Student: Which surface of the target, the bacterial UPF0235 protein BWX66_01498, does this minibinder cover? Here are the starting sequences.

Target: MSWIEQRNDGVVVLISVRPRASRSAVTGISGGRLRVEVNSAPQDGEATRQALETLAKAVGAKASDATLLQGATNRHKVVFIAGVQVDECKKRLGID

Binder: HHEEEEEEEEEEQEEILRNMRKRMRKMLRKLEKAEKSGKASEKKIRKMRRVLSTMIDYYEWKRRN

Tutor: Its two helices cover a patch of strands, bordered by the target's Asn8–Asp9 loop and helical Asp65. All structures and effects here are computed, not measured. Each step changes the incumbent, the best binder so far.

Student: How does Arg23→His/Tyr58→Pro affect the favourability of binding?

Tutor: It is predicted to fall sharply, leaving no reliable pose. In the first helix, Arg23 hydrogen-bonds to the backbone of target Leu68; in the second, Tyr58 lies against target Leu69, Gln70 and Val78. Histidine has less reach and proline disrupts helices, so either could be responsible.

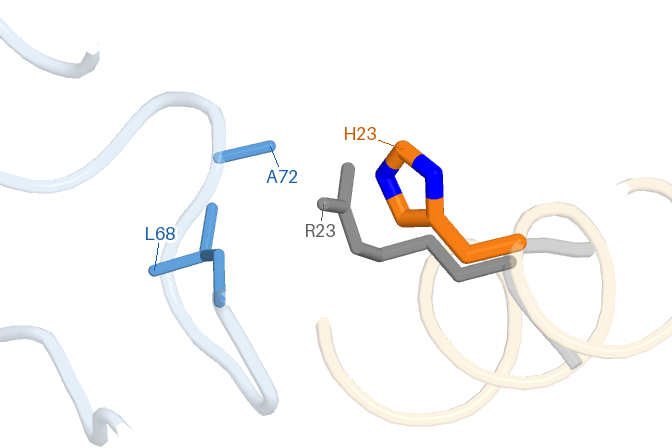
Arg23→His overlaid on the earlier pose near Leu68 and Ala72, with the old side chain gray, the new orange and target residues blue. In every panel, a dashed line is a polar contact in that particular model; some don't hold up in repeat predictions, and the text doesn't count them.

Student: Is Thr54→Ala a poorer binder than the incumbent?

Tutor: No, it is predicted to be about equivalent. This second-helix position loses its hydrogen bond to target Asn8 but still meets Phe80, which may suffice here. Threonine stays.

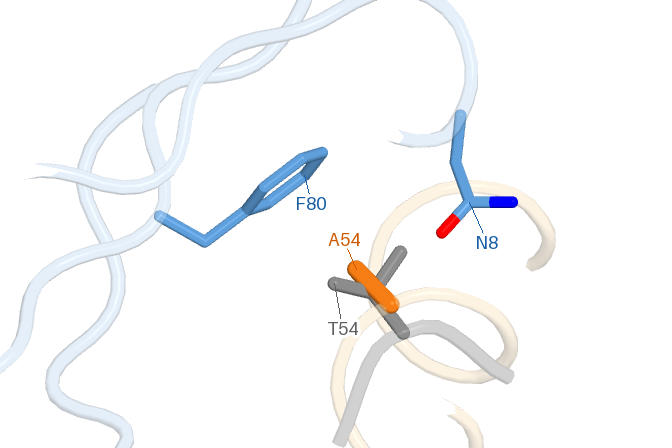
Thr54→Ala beside target Asn8 and Phe80.

Student: Does Met55→Phe improve complementarity?

Tutor: No, predicted binding worsens. Both side chains reach target Leu69 from the second helix, but the binder shifts, gaining backbone hydrogen bonds while Ile16 loses its packing on target Gln70. A rigid ring may fit less easily than flexible methionine.

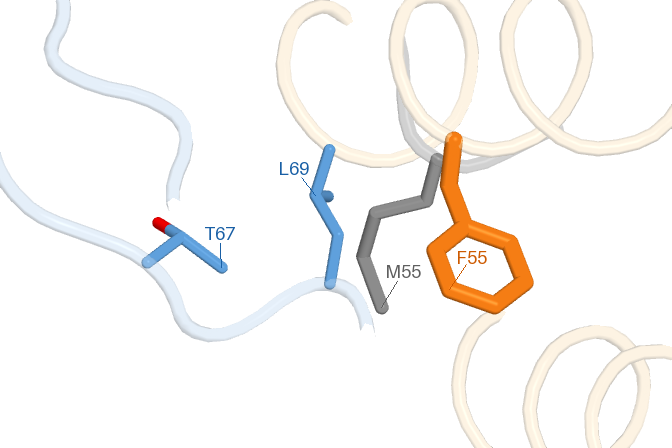
Met55→Phe near target Thr67 and Leu69.

Student: Compared with the incumbent, does Ile16→Asn/Met20→Gln/Arg50→Glu bind better?

Tutor: No, predicted binding declines steeply, with no dependable pose. Two hydrophobic first-helix residues near target Gln70 turn polar, and Arg50's salt bridge to target Asp9 gives way to a potential repulsion. Their effects cannot be separated.

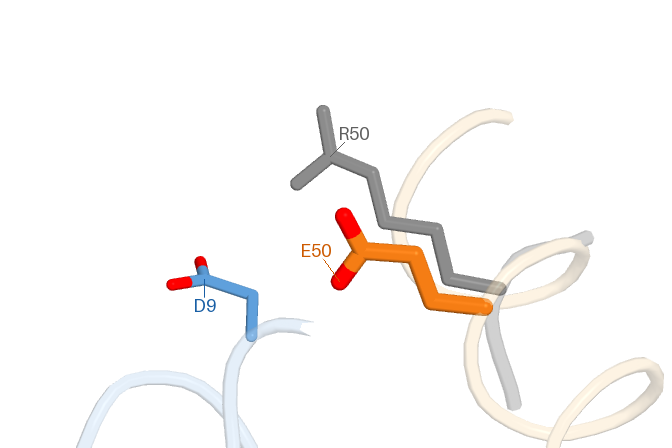
Arg50→Glu beside target Asp9.

Student: What does Lys47→Arg/Val51→Thr do to the favourability of binding?

Tutor: It goes up in the prediction, making this the incumbent. On the second helix, Arg47 retains the salt bridge to target Asp65, while Thr51 keeps Thr67 but loses Phe80 in this model. Arginine's broad charged group may suit the aspartate, though neither change is isolated and the contacts show no obvious gain.

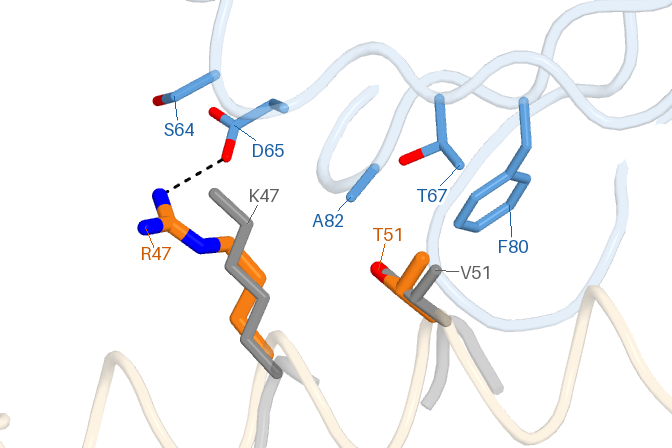
Lys47→Arg/Val51→Thr near target Asp65, Thr67 and Phe80.

Student: Is Met20→Tyr/Arg23→Ser a poorer binder?

Tutor: Yes, far poorer by prediction, and its placement is uncertain. Met20 only grazes target Leu69, so tyrosine might crowd that spot, while serine is probably too short to replace Arg23 against target Leu68.

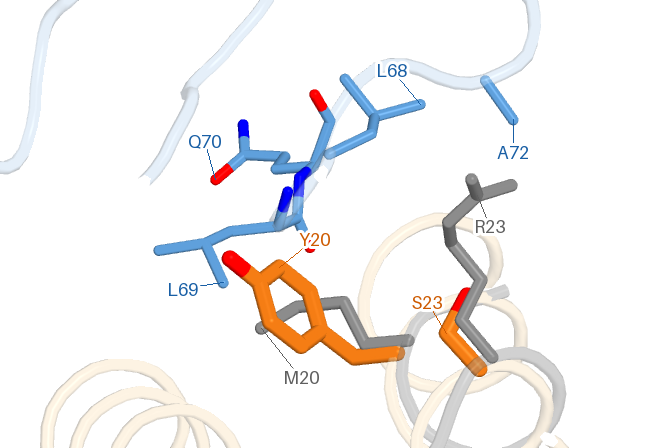
Met20→Tyr/Arg23→Ser overlaid on the earlier pose near target Leu68, Leu69 and Gln70.

Student: Does Trp61→Glu make for a better fit?

Tutor: Yes, predicted binding improves, and the change is kept. Trp61, late in the second helix, has no lasting contact with the target. Glutamate forms a salt bridge with target Arg7, plausibly putting an idle position to work.

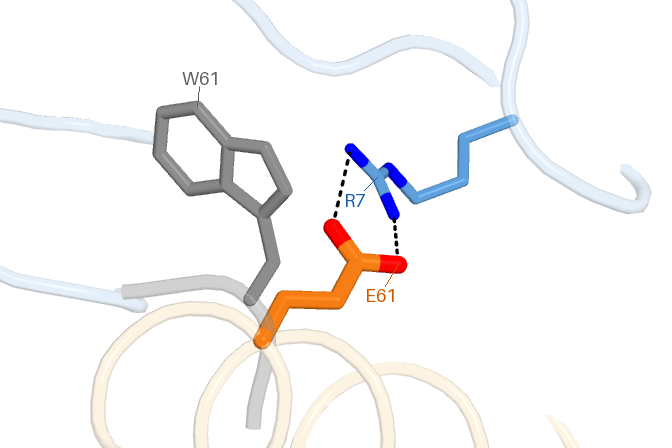
Trp61→Glu beside target Arg7.

Student: Against this incumbent, does Thr54→Ala improve binding?

Tutor: No, this time predicted binding drops heavily. Thr54 now rests against target Arg7 as well as Phe80, and hydrogen-bonds to Asn8; alanine keeps only Phe80. Perhaps threonine matters more once Arg7 is engaged. A change tolerated in one design can be costly in another.

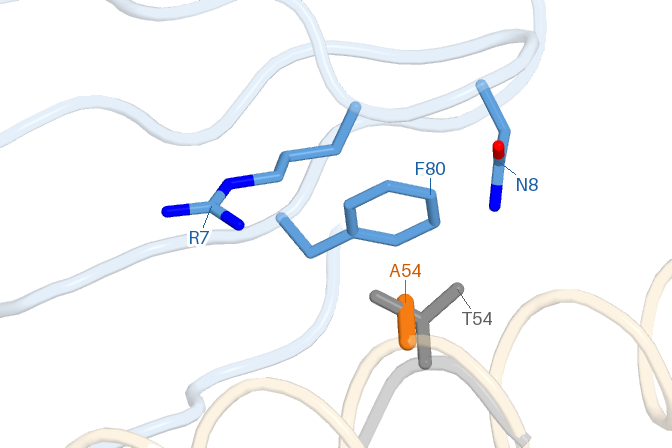
Thr54→Ala near target Arg7, Asn8 and Phe80.

Student: How is the favourability of binding affected by Tyr58→Leu/Lys62→Val?

Tutor: It is expected to plunge, and no convincing pose emerges. Leucine cannot make Tyr58's hydrogen bond to target Gln70, which Lys62 only brushes. Valine also favours helices less than lysine, so the loss cannot be pinned on leucine.

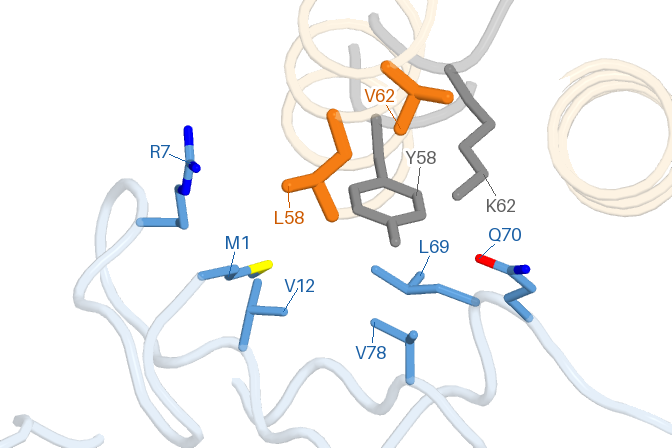
Tyr58→Leu/Lys62→Val near target Arg7, Leu69, Gln70 and Val78.

Student: Does Ile16→Leu/Met55→Asn bind more poorly than the incumbent?

Tutor: Yes, much more poorly in the prediction, without a settled pose. Ile16 meets target Gln70, and Met55 covers target Thr67 and Leu69. Short, polar asparagine seems the likelier culprit against that leucine, but the subtler change at 16 may contribute.

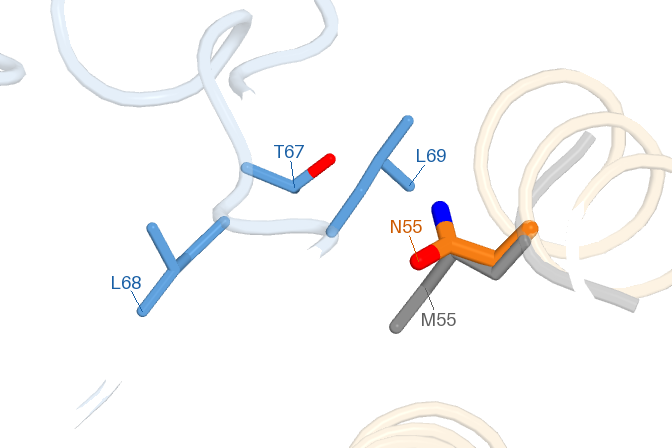
Met55→Asn beside target Thr67, Leu68 and Leu69.

Student: Does Tyr58→Lys improve complementarity?

Tutor: No, modelled binding is far worse, with no trustworthy pose. Lysine would bring a charge to the target's hydrophobic Leu69 and Val78, near its positive Arg7. That probably suits the site badly.

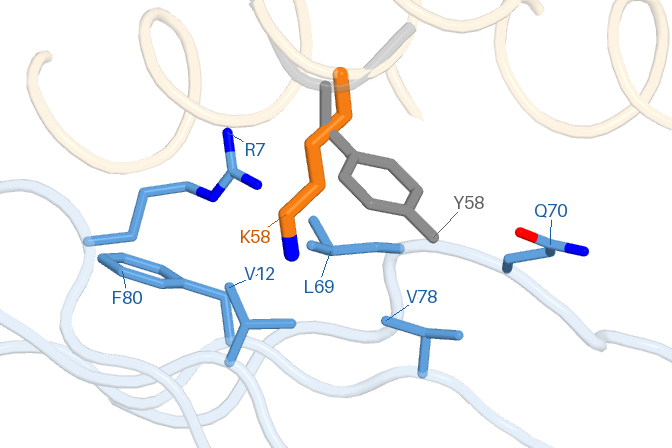
Tyr58→Lys overlaid on the earlier pose near target Arg7, Leu69, Gln70 and Val78.

Student: Is binding better than the incumbent's with Glu61→Arg?

Tutor: No, it is predicted to decline. The salt bridge with target Arg7 becomes a meeting of like charges. Since glutamate outperforms both tryptophan and arginine, negative charge appears to be what helps here.

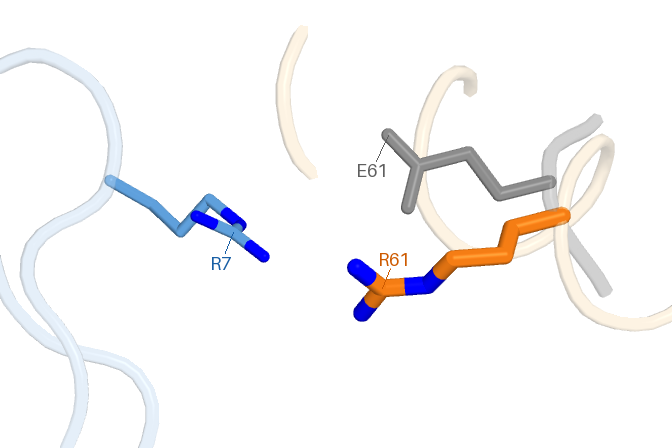
Glu61→Arg beside target Arg7.

Student: Which way does Arg23→Val/Thr51→Tyr move the favourability of binding?

Tutor: Far down, by prediction, and the binder cannot be placed with confidence. Arg23 reaches target Leu68 and Ala72, while Thr51 now nestles against target Thr67 and Phe80. Valine may be too short, tyrosine too bulky, or both.

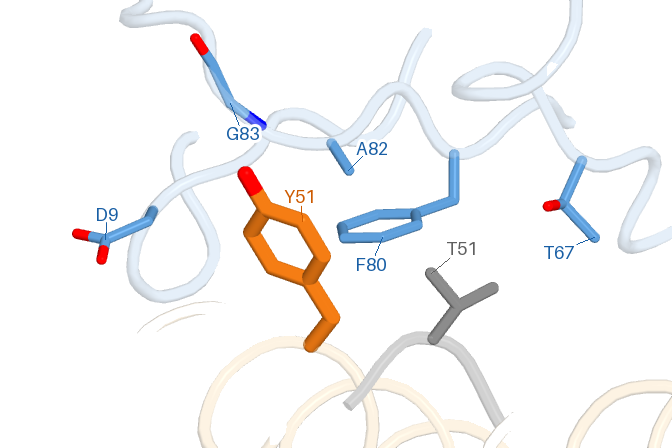
Thr51→Tyr near target Thr67, Phe80 and Ala82.

Student: Is Arg29→Lys/Arg50→Ala/Tyr58→Ile a poorer binder?

Tutor: No, it is predicted to be better and becomes the incumbent. Position 29, in the first helix, makes no stable target contact either way. Arg50 is by now only skimming target Asp9, and alanine sits lightly by that loop. Ile58 keeps target Leu69 but gives up Val78 and the Gln70 hydrogen bond. Smaller side chains may let the helix settle better, though no single change can take the credit.

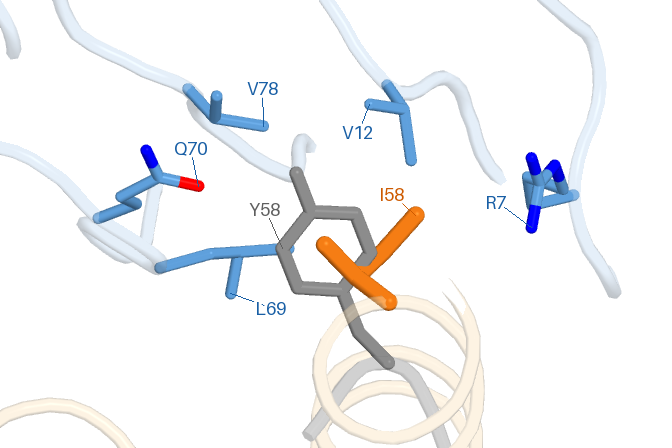
Tyr58→Ile near target Leu69, Gln70 and Val78.

Student: Does Glu3→Arg/Arg23→Tyr/Ala50→Leu improve the fit?

Tutor: No, predicted binding worsens greatly, and the pose is unresolved. Glu3, in a binder loop, has no steady partner on the target. More suspect are losing Arg23's contact with target Leu68 and adding bulk beside target Asn8, Asp9 and Phe80.

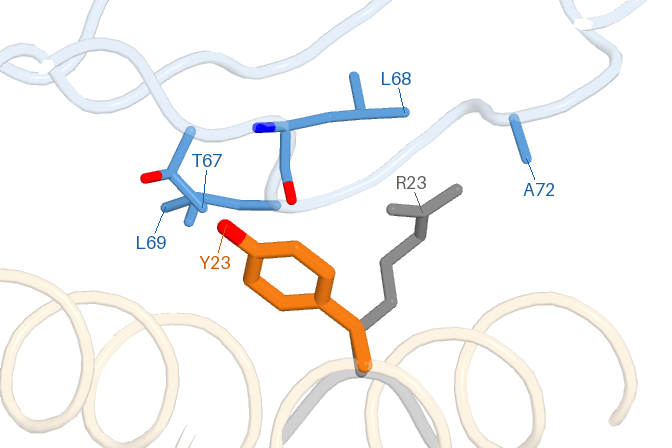
Arg23→Tyr overlaid on the earlier pose near target Leu68, Leu69 and Ala72.

Student: Compared with the incumbent, does Ile58→Phe bind better?

Tutor: No, predicted binding declines. Phenylalanine reaches target Gln70 and Val78 as well as Leu69, but the binder's Met20 loses its contact with Gln70. The ring may gain its contacts at the first helix's expense.

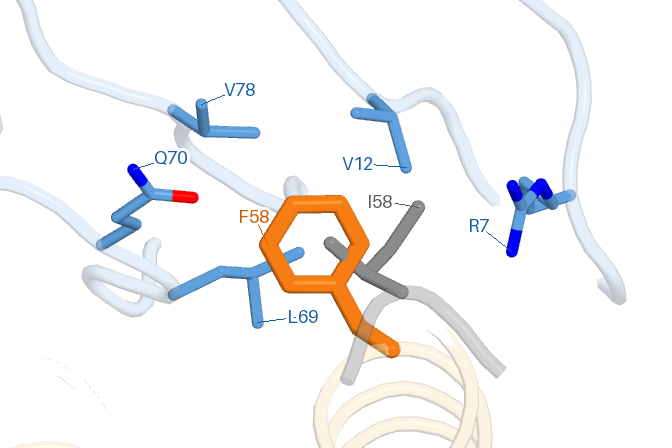
Ile58→Phe near target Leu69, Gln70 and Val78.

Student: How does Asp57→Asn/Ile58→Lys affect the favourability of binding?

Tutor: The prediction has it falling sharply, with no credible pose. Asp57, on the second helix, loses its charge near target Arg7, and lysine replaces isoleucine against target Leu69. The earlier lysine result points to position 58, without clearing 57.

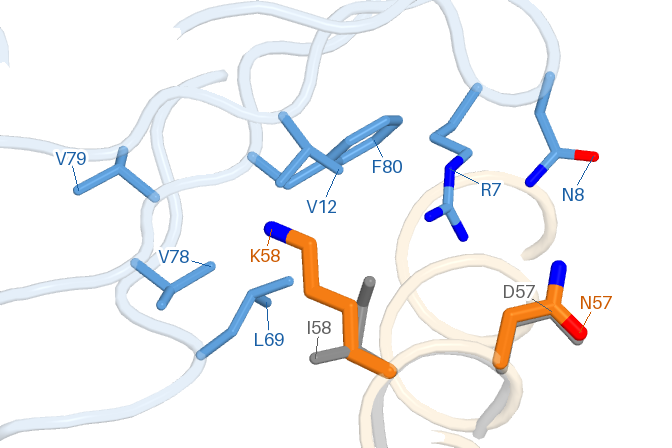
Asp57→Asn/Ile58→Lys overlaid on the earlier pose near target Arg7, Asn8 and Leu69.

Student: Is Asp57→Gly a poorer binder?

Tutor: Yes, it is predicted to be poorer. Aspartate only just reaches target Arg7 and Asn8, yet with glycine the binder also loses Ile58's packing against Leu69 and Met20's against Gln70. Glycine may loosen the helix, and the lost negative charge could matter too.

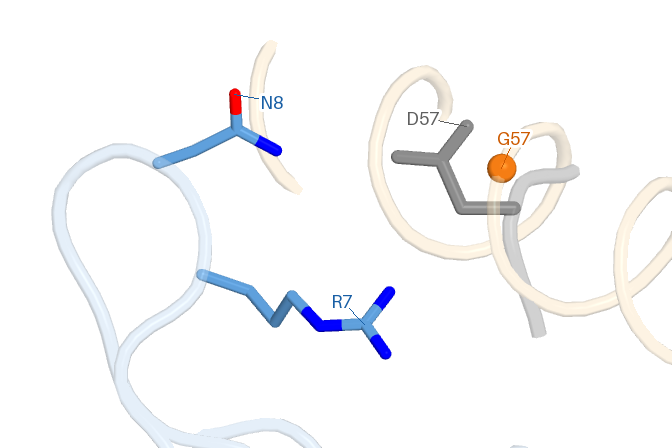
Asp57→Gly near target Arg7 and Asn8.

Student: Does Glu6→Ala/Ala50→Val/Thr54→Asp improve complementarity?

Tutor: No, computed binding is much worse. Position 6, in a binder loop, stays clear of the target. Val50 presses on the target's Asn8–Asp9 loop and Asp54 hydrogen-bonds to it, but the binder shifts, losing Arg47's salt bridge to target Asp65 and Arg23's contact with Leu68. The new contacts apparently fail to repay those losses.

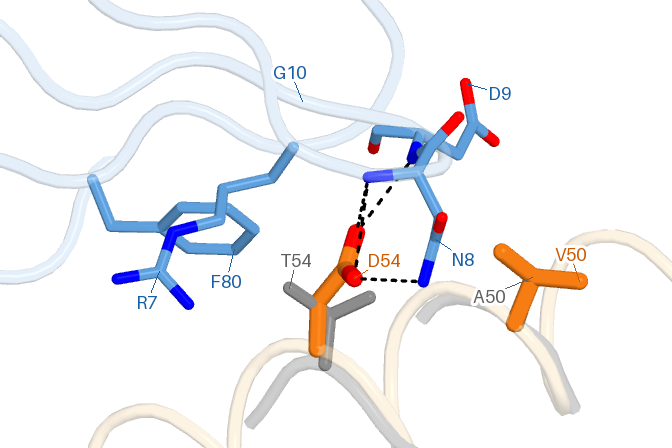
Ala50→Val/Thr54→Asp near target Arg7, Asn8, Asp9 and Phe80, with the old binder laid onto the new pose.

Student: Which design comes out best overall?

Tutor: The one carrying Arg29→Lys/Lys47→Arg/Arg50→Ala/Val51→Thr/Tyr58→Ile/Trp61→Glu. It is predicted to bind far better than the start, with a confidently modelled interface.

Its sequence: HHEEEEEEEEEEQEEILRNMRKRMRKMLKKLEKAEKSGKASEKKIRRMRATLSTMIDIYEEKRRN

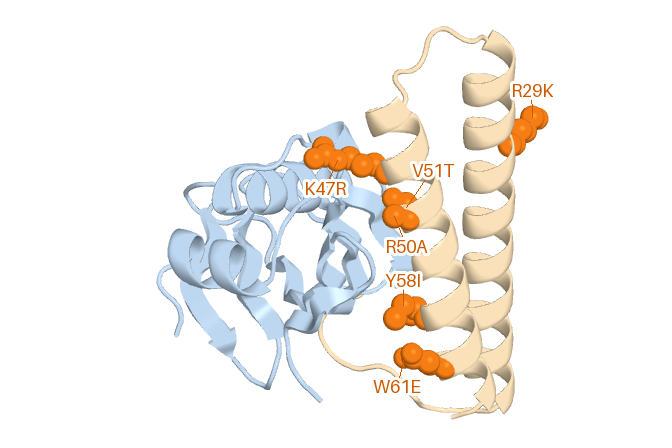
The whole final complex, with the target pale blue, the binder pale orange and side chains that differ from the start as orange spheres.

Student: So what does this target want from a binder?

Tutor: The predictions favour a hydrophobic centre flanked by matched charges. The binder's Met55 and Ile58 cover target Leu69, with Thr51 against Thr67 and Phe80, and Thr54 against Phe80 while hydrogen-bonding to Asn8. On one flank, positive Lys44 and Arg47 pair with target Asp65; on the other, negative Glu61 pairs with target Arg7.

From the first helix, Ile16 and Met20 meet target Gln70, and the long Arg23 meets Leu68. Every variant replacing one of these fares far worse in prediction, though always alongside other changes.

The predictions disfavour phenylalanine at 55 or 58, positive charge at 58 or 61, glycine at 57 and, in the improved design, alanine at 54. More tentatively, they favour small side chains at 50 and 51, and no added contacts that pull the binder away from Asp65 and Leu68.